An aspartate on the face of a helix lay in the middle of the site, with leucines, a histidine and a run of charged side chains around it. It belonged to the target, a putative sigma-54 modulation protein from Fibrobacterota, and the binder was a nanobody. The structures and outcomes reported here were computed, so they are plausible predictions that no experiment has checked.

Target sequence: MDVQISARHCTISDTLQDHLKEEVEALGKFYPNITSASIVLDRISDLSRHCEISLNVKGAVVVASADEENMGKAIDTALERAKVQLKKANEKQKAHQAEPVSNVTTPQ

Starting nanobody, numbered sequentially rather than by an antibody scheme: QVQLVESGGGLVQPRGSLRLSCAASGFTSSIFSMSWYRQAPGKEREMVSTIYLYIGDTNYSDSVKGRFTISRDNAKNTVYLHMNSLKPEDTAVYYCNARTLFGSPWGQGTQVTVSS

Predicted starting complex, target first:
């Protein structure tokens, strides 16, 4: 899986970049339909940090983001939101596989 | 697969101090942040403090700012809550929480009681 991490108006350590790559790759082990990921970290102001996570999932894009008072919180919140969206996508796939054949020939 | 064990709770007088510990074990490299929450009888569990491990940022609720300090032992997967100037309203069960990619496990909780 391709994982790209970029930072705007701030610098991030190699250790943090490696950790984020590992966490996104762990997502891919749980959700094998993820083909690529992008993480953007942005220092909006002294009091605002932004994290955006974009996941390509076989013909769809899951985007989760957060704006928080510090970068640690922004990352944590965005990752949790991404997990929620992936869980929802996985549940739709399971429900679609189990959908019964409906009888549409009796409208009265 | 992260387990959390809190310790350090007890009975303390007002204006007293306590240090809570939360030891993490298992797949600890997956932890982004560790937090302390508390729950008083009849109230919702509320955030007290968070430390973001790979950045070092800390966050505090307004009710504890200036009185409580969260810290980490770099050699151990342990975070501490240093509680000073304790008040009766700080009486609660204190819970440790770790946020990981696929789960946010909780510890068992440790009781802090500040007598009047």

At the start, that aspartate, target D76, met all three binder loops: S33 of CDR1 hydrogen-bonded to it, Y52 of CDR2 lay against it, and R99 of CDR3 formed a salt bridge. Binder Y54 and I55 rested on target L16, while binder L101 and F102 reached target L27 and F30, respectively.

The first mutant, S30R + F32K + L101I, ranked higher than the starting design. Binder F32 had lain against target H19, E23 and L79. Lysine kept the L79 contact and added a salt bridge and a backbone hydrogen bond with D76, plausibly a better match for this acidic surface. Binder I101 traded target E23 for the nonpolar F30, while binder R30 only grazed target E22, E23 and A26. Credit could not be divided, and all three substitutions were carried forward.

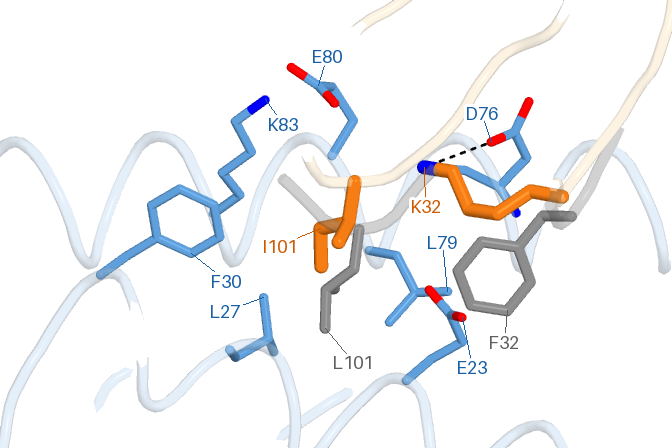
Binder L101I and F32K near target E23, L27, F30, D76, L79 and K83, with old side chains gray, new ones orange and target residues blue. Dashes in these pictures mark polar contacts in a single prediction; only those that persist from model to model count as bonds in the text.

Y54K + R99N + F102Y ranked far lower than the best design so far, and the model found no reliable binding mode. Binder Y54 had covered target L16 and H19 and hydrogen-bonded to E23. Lysine offered no ring for that surface, and asparagine at binder 99 could not keep the salt bridge to target D76. Binder Y102 also added a hydroxyl to the ring beside target K29 and F30.

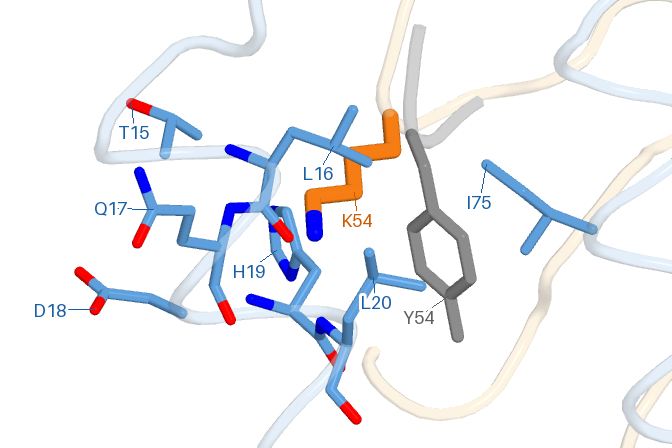
Binder Y54K, laid onto the earlier pose, near target T15, L16, H19 and I75.

Y52S + Y54W + D57Y was also far inferior by the score, with no dependable placement. Serine was probably too short to replace binder Y52 across target G72, K73 and D76. The larger rings at binder 54 and 57 may have crowded the site, where D57 had hydrogen-bonded to the backbone of target M71 and G72.

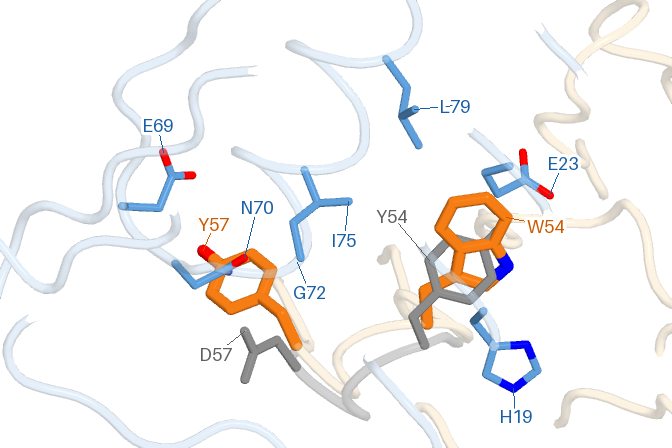
Binder Y54W and D57Y, laid onto the earlier pose, near target H19, E23, N70 and G72.

Y54V + D57A + N59D was expected to reduce affinity sharply. No trustworthy complex emerged. The first two substitutions removed a ring and a hydrogen-bonding carboxylate. Binder N59 had hydrogen-bonded to target E69 and N70, and an aspartate there might have been repelled by the glutamate.

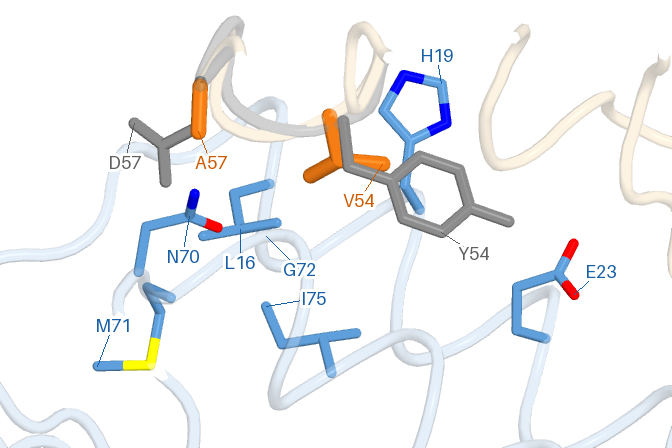
Binder Y54V and D57A, laid onto the earlier pose, near target L16, H19, N70, M71 and G72.

With Y52G + F102L, the design ranked much lower and its position on the target became uncertain. Glycine left nothing to cover target G72, whose own lack of a side chain probably let a flat ring lie close to the helix. Leucine also offered less surface than phenylalanine to target K29 and F30.

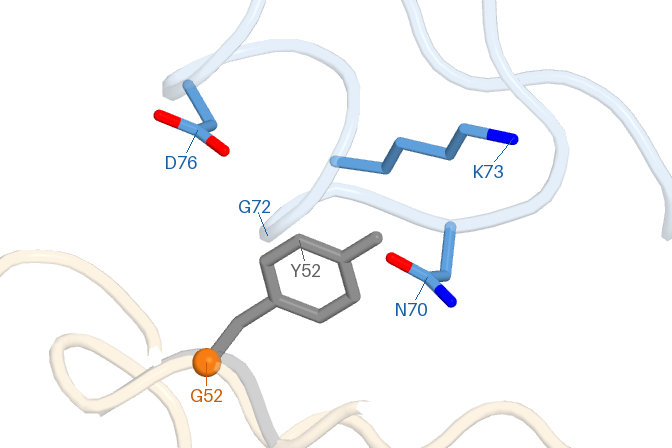
Binder Y52G, laid onto the earlier pose, near target N70, G72, K73 and D76.

I55L + G103S ranked far higher and became the best design so far. Binder L55 touched the same nonpolar pair as isoleucine had, target L16 and M71, and neither residue at binder 103 made a lasting contact. Elsewhere, binder I101 gained target L79, and binder D57 lost its hydrogen bond to target M71. These small shifts did not explain so large a gain. Leucine may have fitted better, or serine may have steadied CDR3.

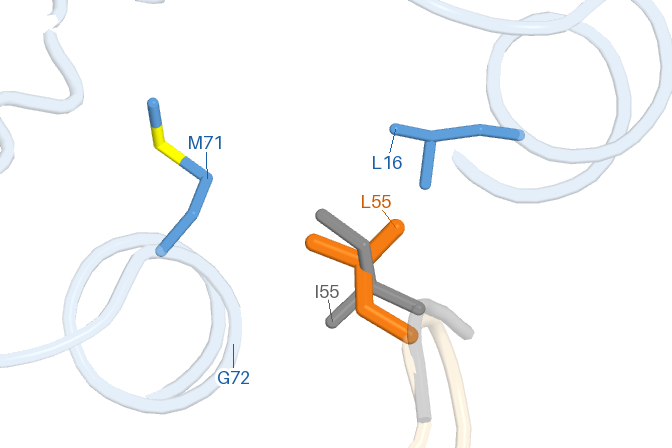
Binder I55L beside target L16, M71 and G72.

T58I + R99K left the ranking essentially unchanged and was not kept. Either residue at binder 58 merely brushed target N70. Binder R99 had been bridging target D76 and E80, whereas lysine paired with D76 alone, which suggested that the second salt bridge was dispensable. Binder Y54 exchanged its contact with target I75 for a hydrogen bond to E23, and binder I101 lost target F30.

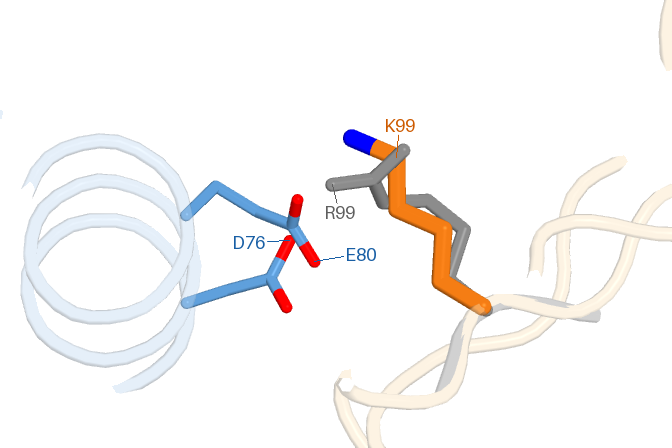
Binder R99K beside target D76 and E80.

D57T + I101M + F102L was inferior by the score. Binder T57 hydrogen-bonded to target N70 but gave up the aspartate's bond to the G72 backbone. Binder M101 spread further, adding target E23 and A26, while binder L102 held target K29 and F30 but lost A26. The wider reach of methionine brought no net benefit in this combination. Because the complex survived F102L here, Y52G seemed the likelier cause of the collapse when those two were paired.

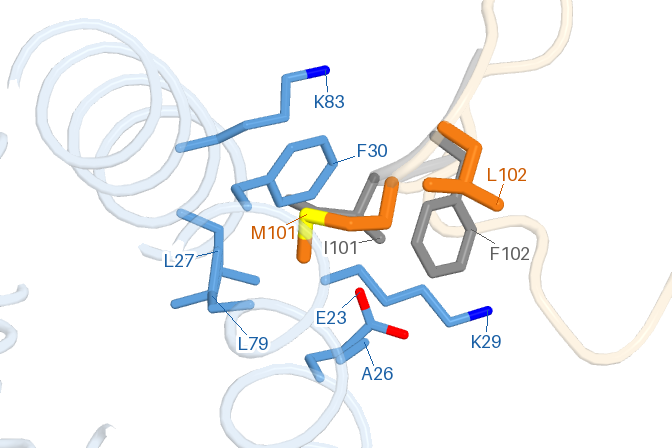
Binder I101M and F102L near target E23, A26, L27, K29, F30, L79 and K83.

R30N + L53N + I101L was expected to reduce affinity. Binder N30 just reached target E23 and lacked arginine's positive charge near that acidic patch, and binder N53 made only a glancing contact with target H19. Leucine at binder 101 kept the backbone hydrogen bond to target K83 but shifted its packing from F30 and K83 toward E23 and A26. This was consistent with isoleucine fitting better, though it did not isolate the effect.

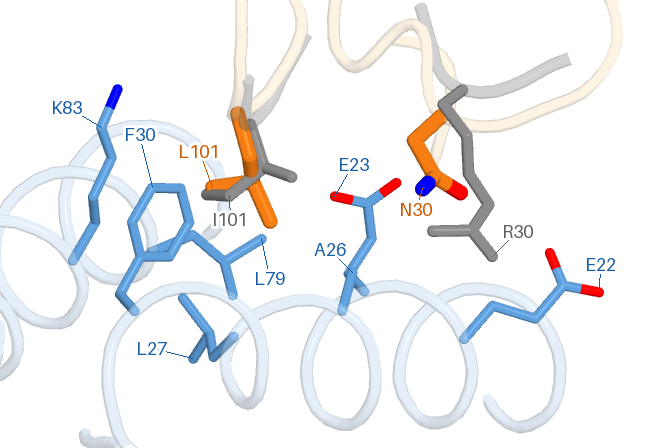
Binder I101L and R30N near target E22, E23, A26, L27, F30, L79 and K83.

S33T + Y52A ranked far lower, without a credible docked structure. Binder S33 had by then only skimmed target D76, and threonine added just a methyl group. The more probable cause was alanine's inability to stand in for the tyrosine ring over target G72, K73 and D76.

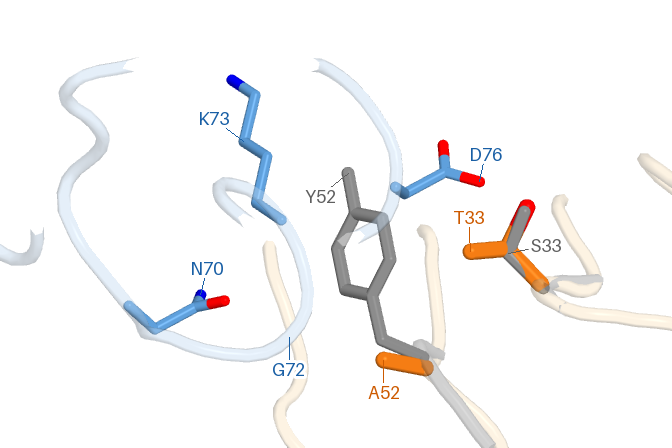
Binder Y52A and S33T, laid onto the earlier pose, near target N70, G72, K73 and D76.

For K32S + N59R + I101Y, the predicted affinity fell steeply and the binding mode was unresolved. Serine gave up the salt bridge from binder 32 to target D76. Arginine was much longer than the asparagine that had bonded to target E69, and tyrosine may have been too bulky for the space among target L27, F30, L79 and K83.

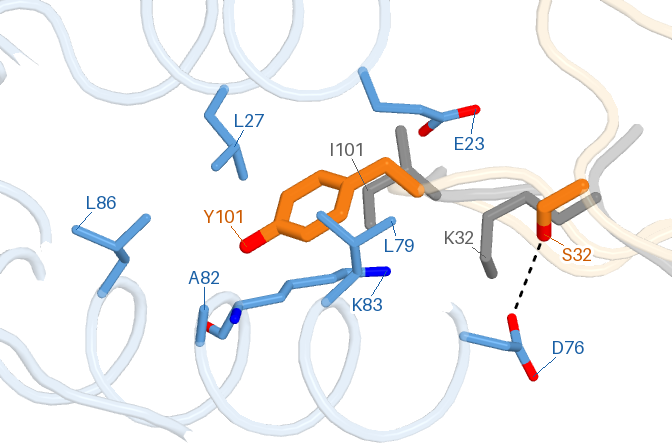
Binder I101Y and K32S near target E23, L27, D76, L79 and K83.

R30Y + Y52R + R99F was far inferior by the score, and the model could not settle on a complex. Binder R52 might have paired with target D76, but it also brought positive charge toward K73 in place of a ring. Binder F99 removed the salt bridges to target D76 and E80, and binder Y30 removed a charge near target E22 and E23.

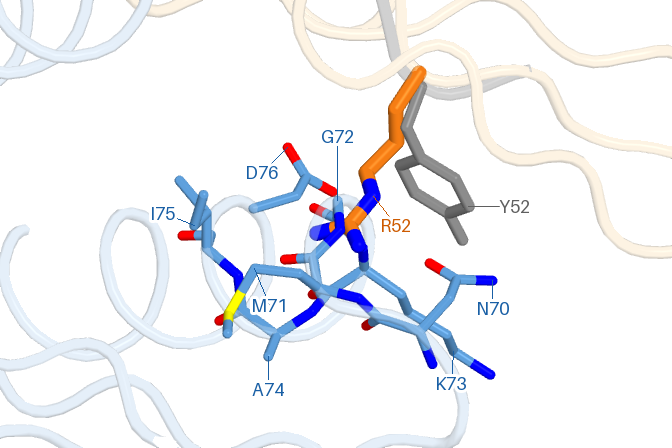
Binder Y52R, laid onto the earlier pose, near target G72, K73 and D76.

Y52W + Y54S + F102I ranked much lower, again with no reliable placement. Tryptophan kept binder 52 aromatic but enlarged it. Serine could hardly span target L16, E23, I75 and L79, which binder Y54 had been covering, and isoleucine replaced the ring lying on target A26, K29 and F30. Any of these could have contributed.

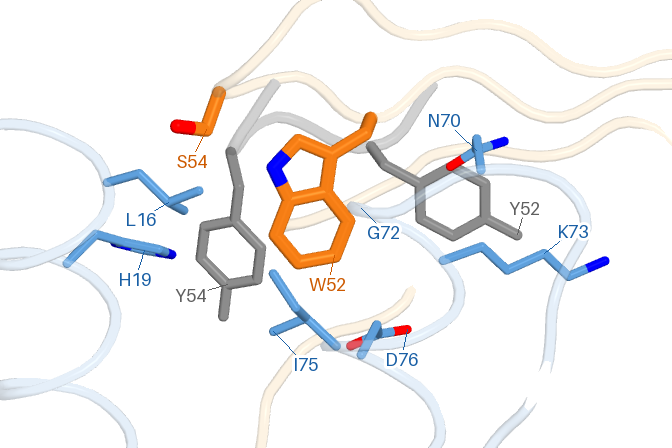
Binder Y52W and Y54S near target L16, H19, G72, K73 and D76.

K32T + Y54G was expected to reduce affinity greatly, and its modelled arrangement could not be trusted. Threonine lacked the charge and reach that had linked binder K32 to target D76 and E23. Glycine at binder 54 presumably left the nonpolar surface of target L16, I75 and L79 uncovered.

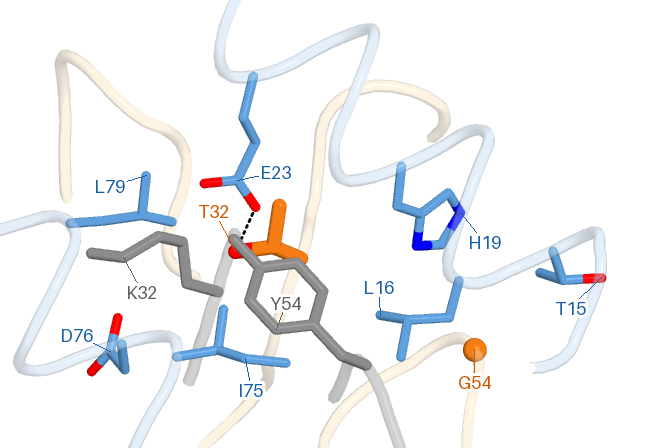
Binder Y54G and K32T near target L16, H19, E23, I75, D76 and L79.

Y52F + Y54D + L55F ranked far below the best design so far and yielded no convincing interface. At binder 52 only a hydroxyl was lost, so the other substitutions looked more suspect. Binder D54 put a negative charge near target E23 and a nonpolar patch, and binder F55 may have been too large against target L16 and M71.

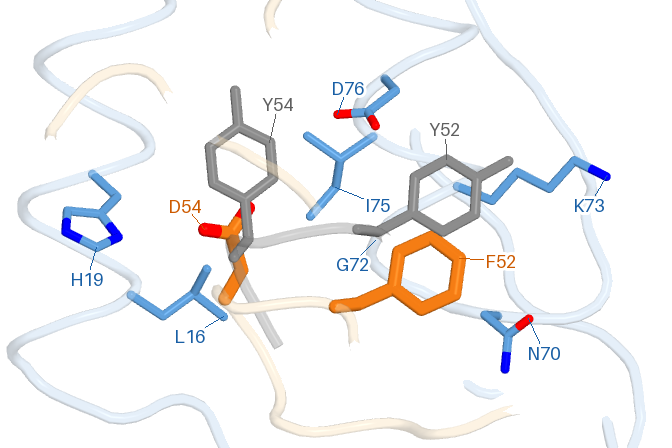
Binder Y52F and Y54D near target L16, H19, G72, K73, I75 and D76.

K32N + L53I + R99K was superior by the score, and all three substitutions were kept. Binder N32 gave up lysine's salt bridge to target D76 and instead hydrogen-bonded to H19 and E23, which suited an amide able both to donate and to accept. Binder K99 packed against target D76 and kept that salt bridge, though not the one to E80. Binder I53 made no persistent contact. Elsewhere, binder Y54 traded target I75 for T15, and binder I101 lost target F30. Since R99K had brought no gain alongside T58I, the new hydrogen bonds were a plausible but unproven explanation.

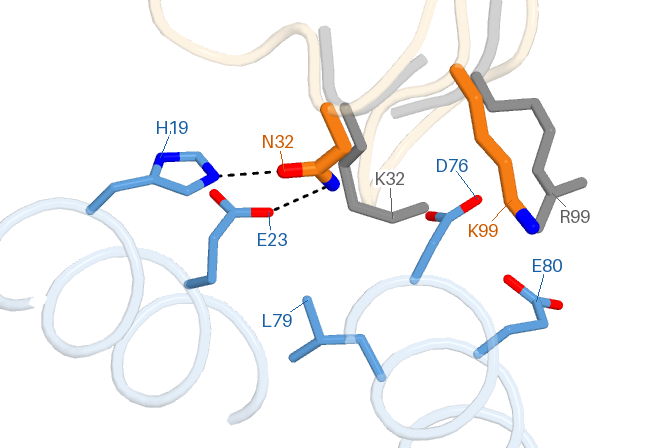
Binder K32N and R99K near target H19, E23, D76, L79 and E80.

Y52K + L55S was far inferior to this new best design, leaving the nanobody without a well-defined position. Binder K52 replaced the ring with a flexible positive chain beside target K73, and the small, polar binder S55 probably could not cover target L16 and M71.

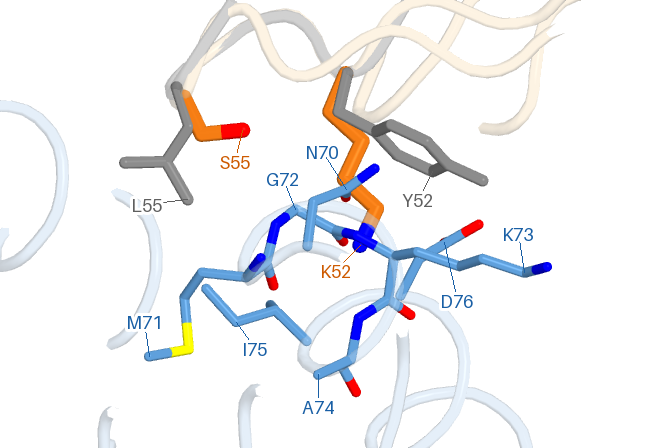
Binder Y52K and L55S, laid onto the earlier pose, near target M71, G72, K73 and D76.

S33Y + N59D + I101D ranked far lower, and no reliable complex was predicted. Binder D101 would have placed a carboxylate against target L27 and L79, a cost that nearby K83 might not have repaid. Binder D59 again faced the like charge of target E69, and binder Y33 added bulk close to target D76.

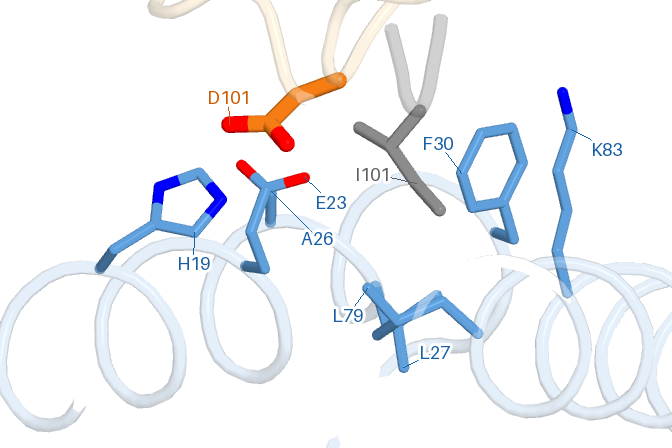
Binder I101D, laid onto the earlier pose, near target E23, L27, F30, L79 and K83.

The best design overall came from the K32N + L53I + R99K mutant and differed from the start by S30R + F32N + L53I + I55L + R99K + L101I + G103S. It ranked far higher than the starting nanobody, and its interface was predicted with confidence.

Final sequence: QVQLVESGGGLVQPRGSLRLSCAASGFTSRINSMSWYRQAPGKEREMVSTIYIYLGDTNYSDSVKGRFTISRDNAKNTVYLHMNSLKPEDTAVYYCNAKTIFSSPWGQGTQVTVSS

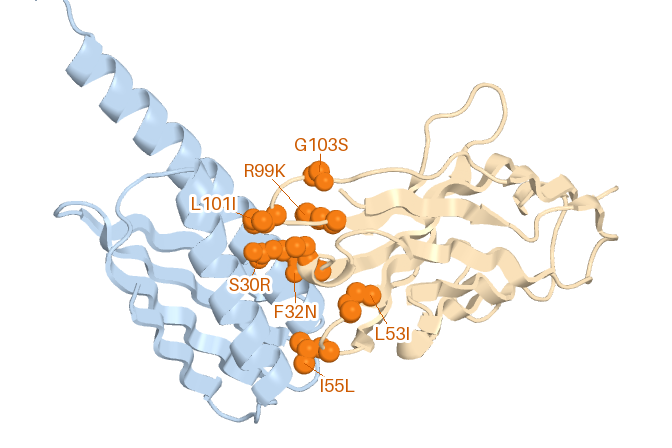
The whole final complex, with the target pale blue, the binder pale orange and side chains that differ from the start shown as orange spheres.

The predictions favored keeping two tyrosines in CDR2: binder Y52 over target G72, K73 and D76, and binder Y54 by target T15 and H19. Every mutant that replaced either ranked far lower, although neither was ever changed alone. Beside them, the favored set was an aliphatic L55 on target L16 and M71, D57 bonded to the target G72 backbone, and a neutral N59 bonded to target E69 and N70.

In CDR1, the model preferred polar partners for target E23, with binder R30 finally forming a salt bridge to it and binder N32 bonding to both it and target H19. In CDR3, it favored a positive charge at binder 99 for target D76, isoleucine at 101 against target L27, L79 and K83, and phenylalanine at 102 on target A26, K29 and F30. Binder S103 came with the largest gain despite making no steady contact. The changes to avoid, judging from combined substitutions, were loss of either tyrosine, loss of the charge facing target D76, an acid beside target E69, and charged or bulky aromatic side chains at the aliphatic binder positions 55 and 101.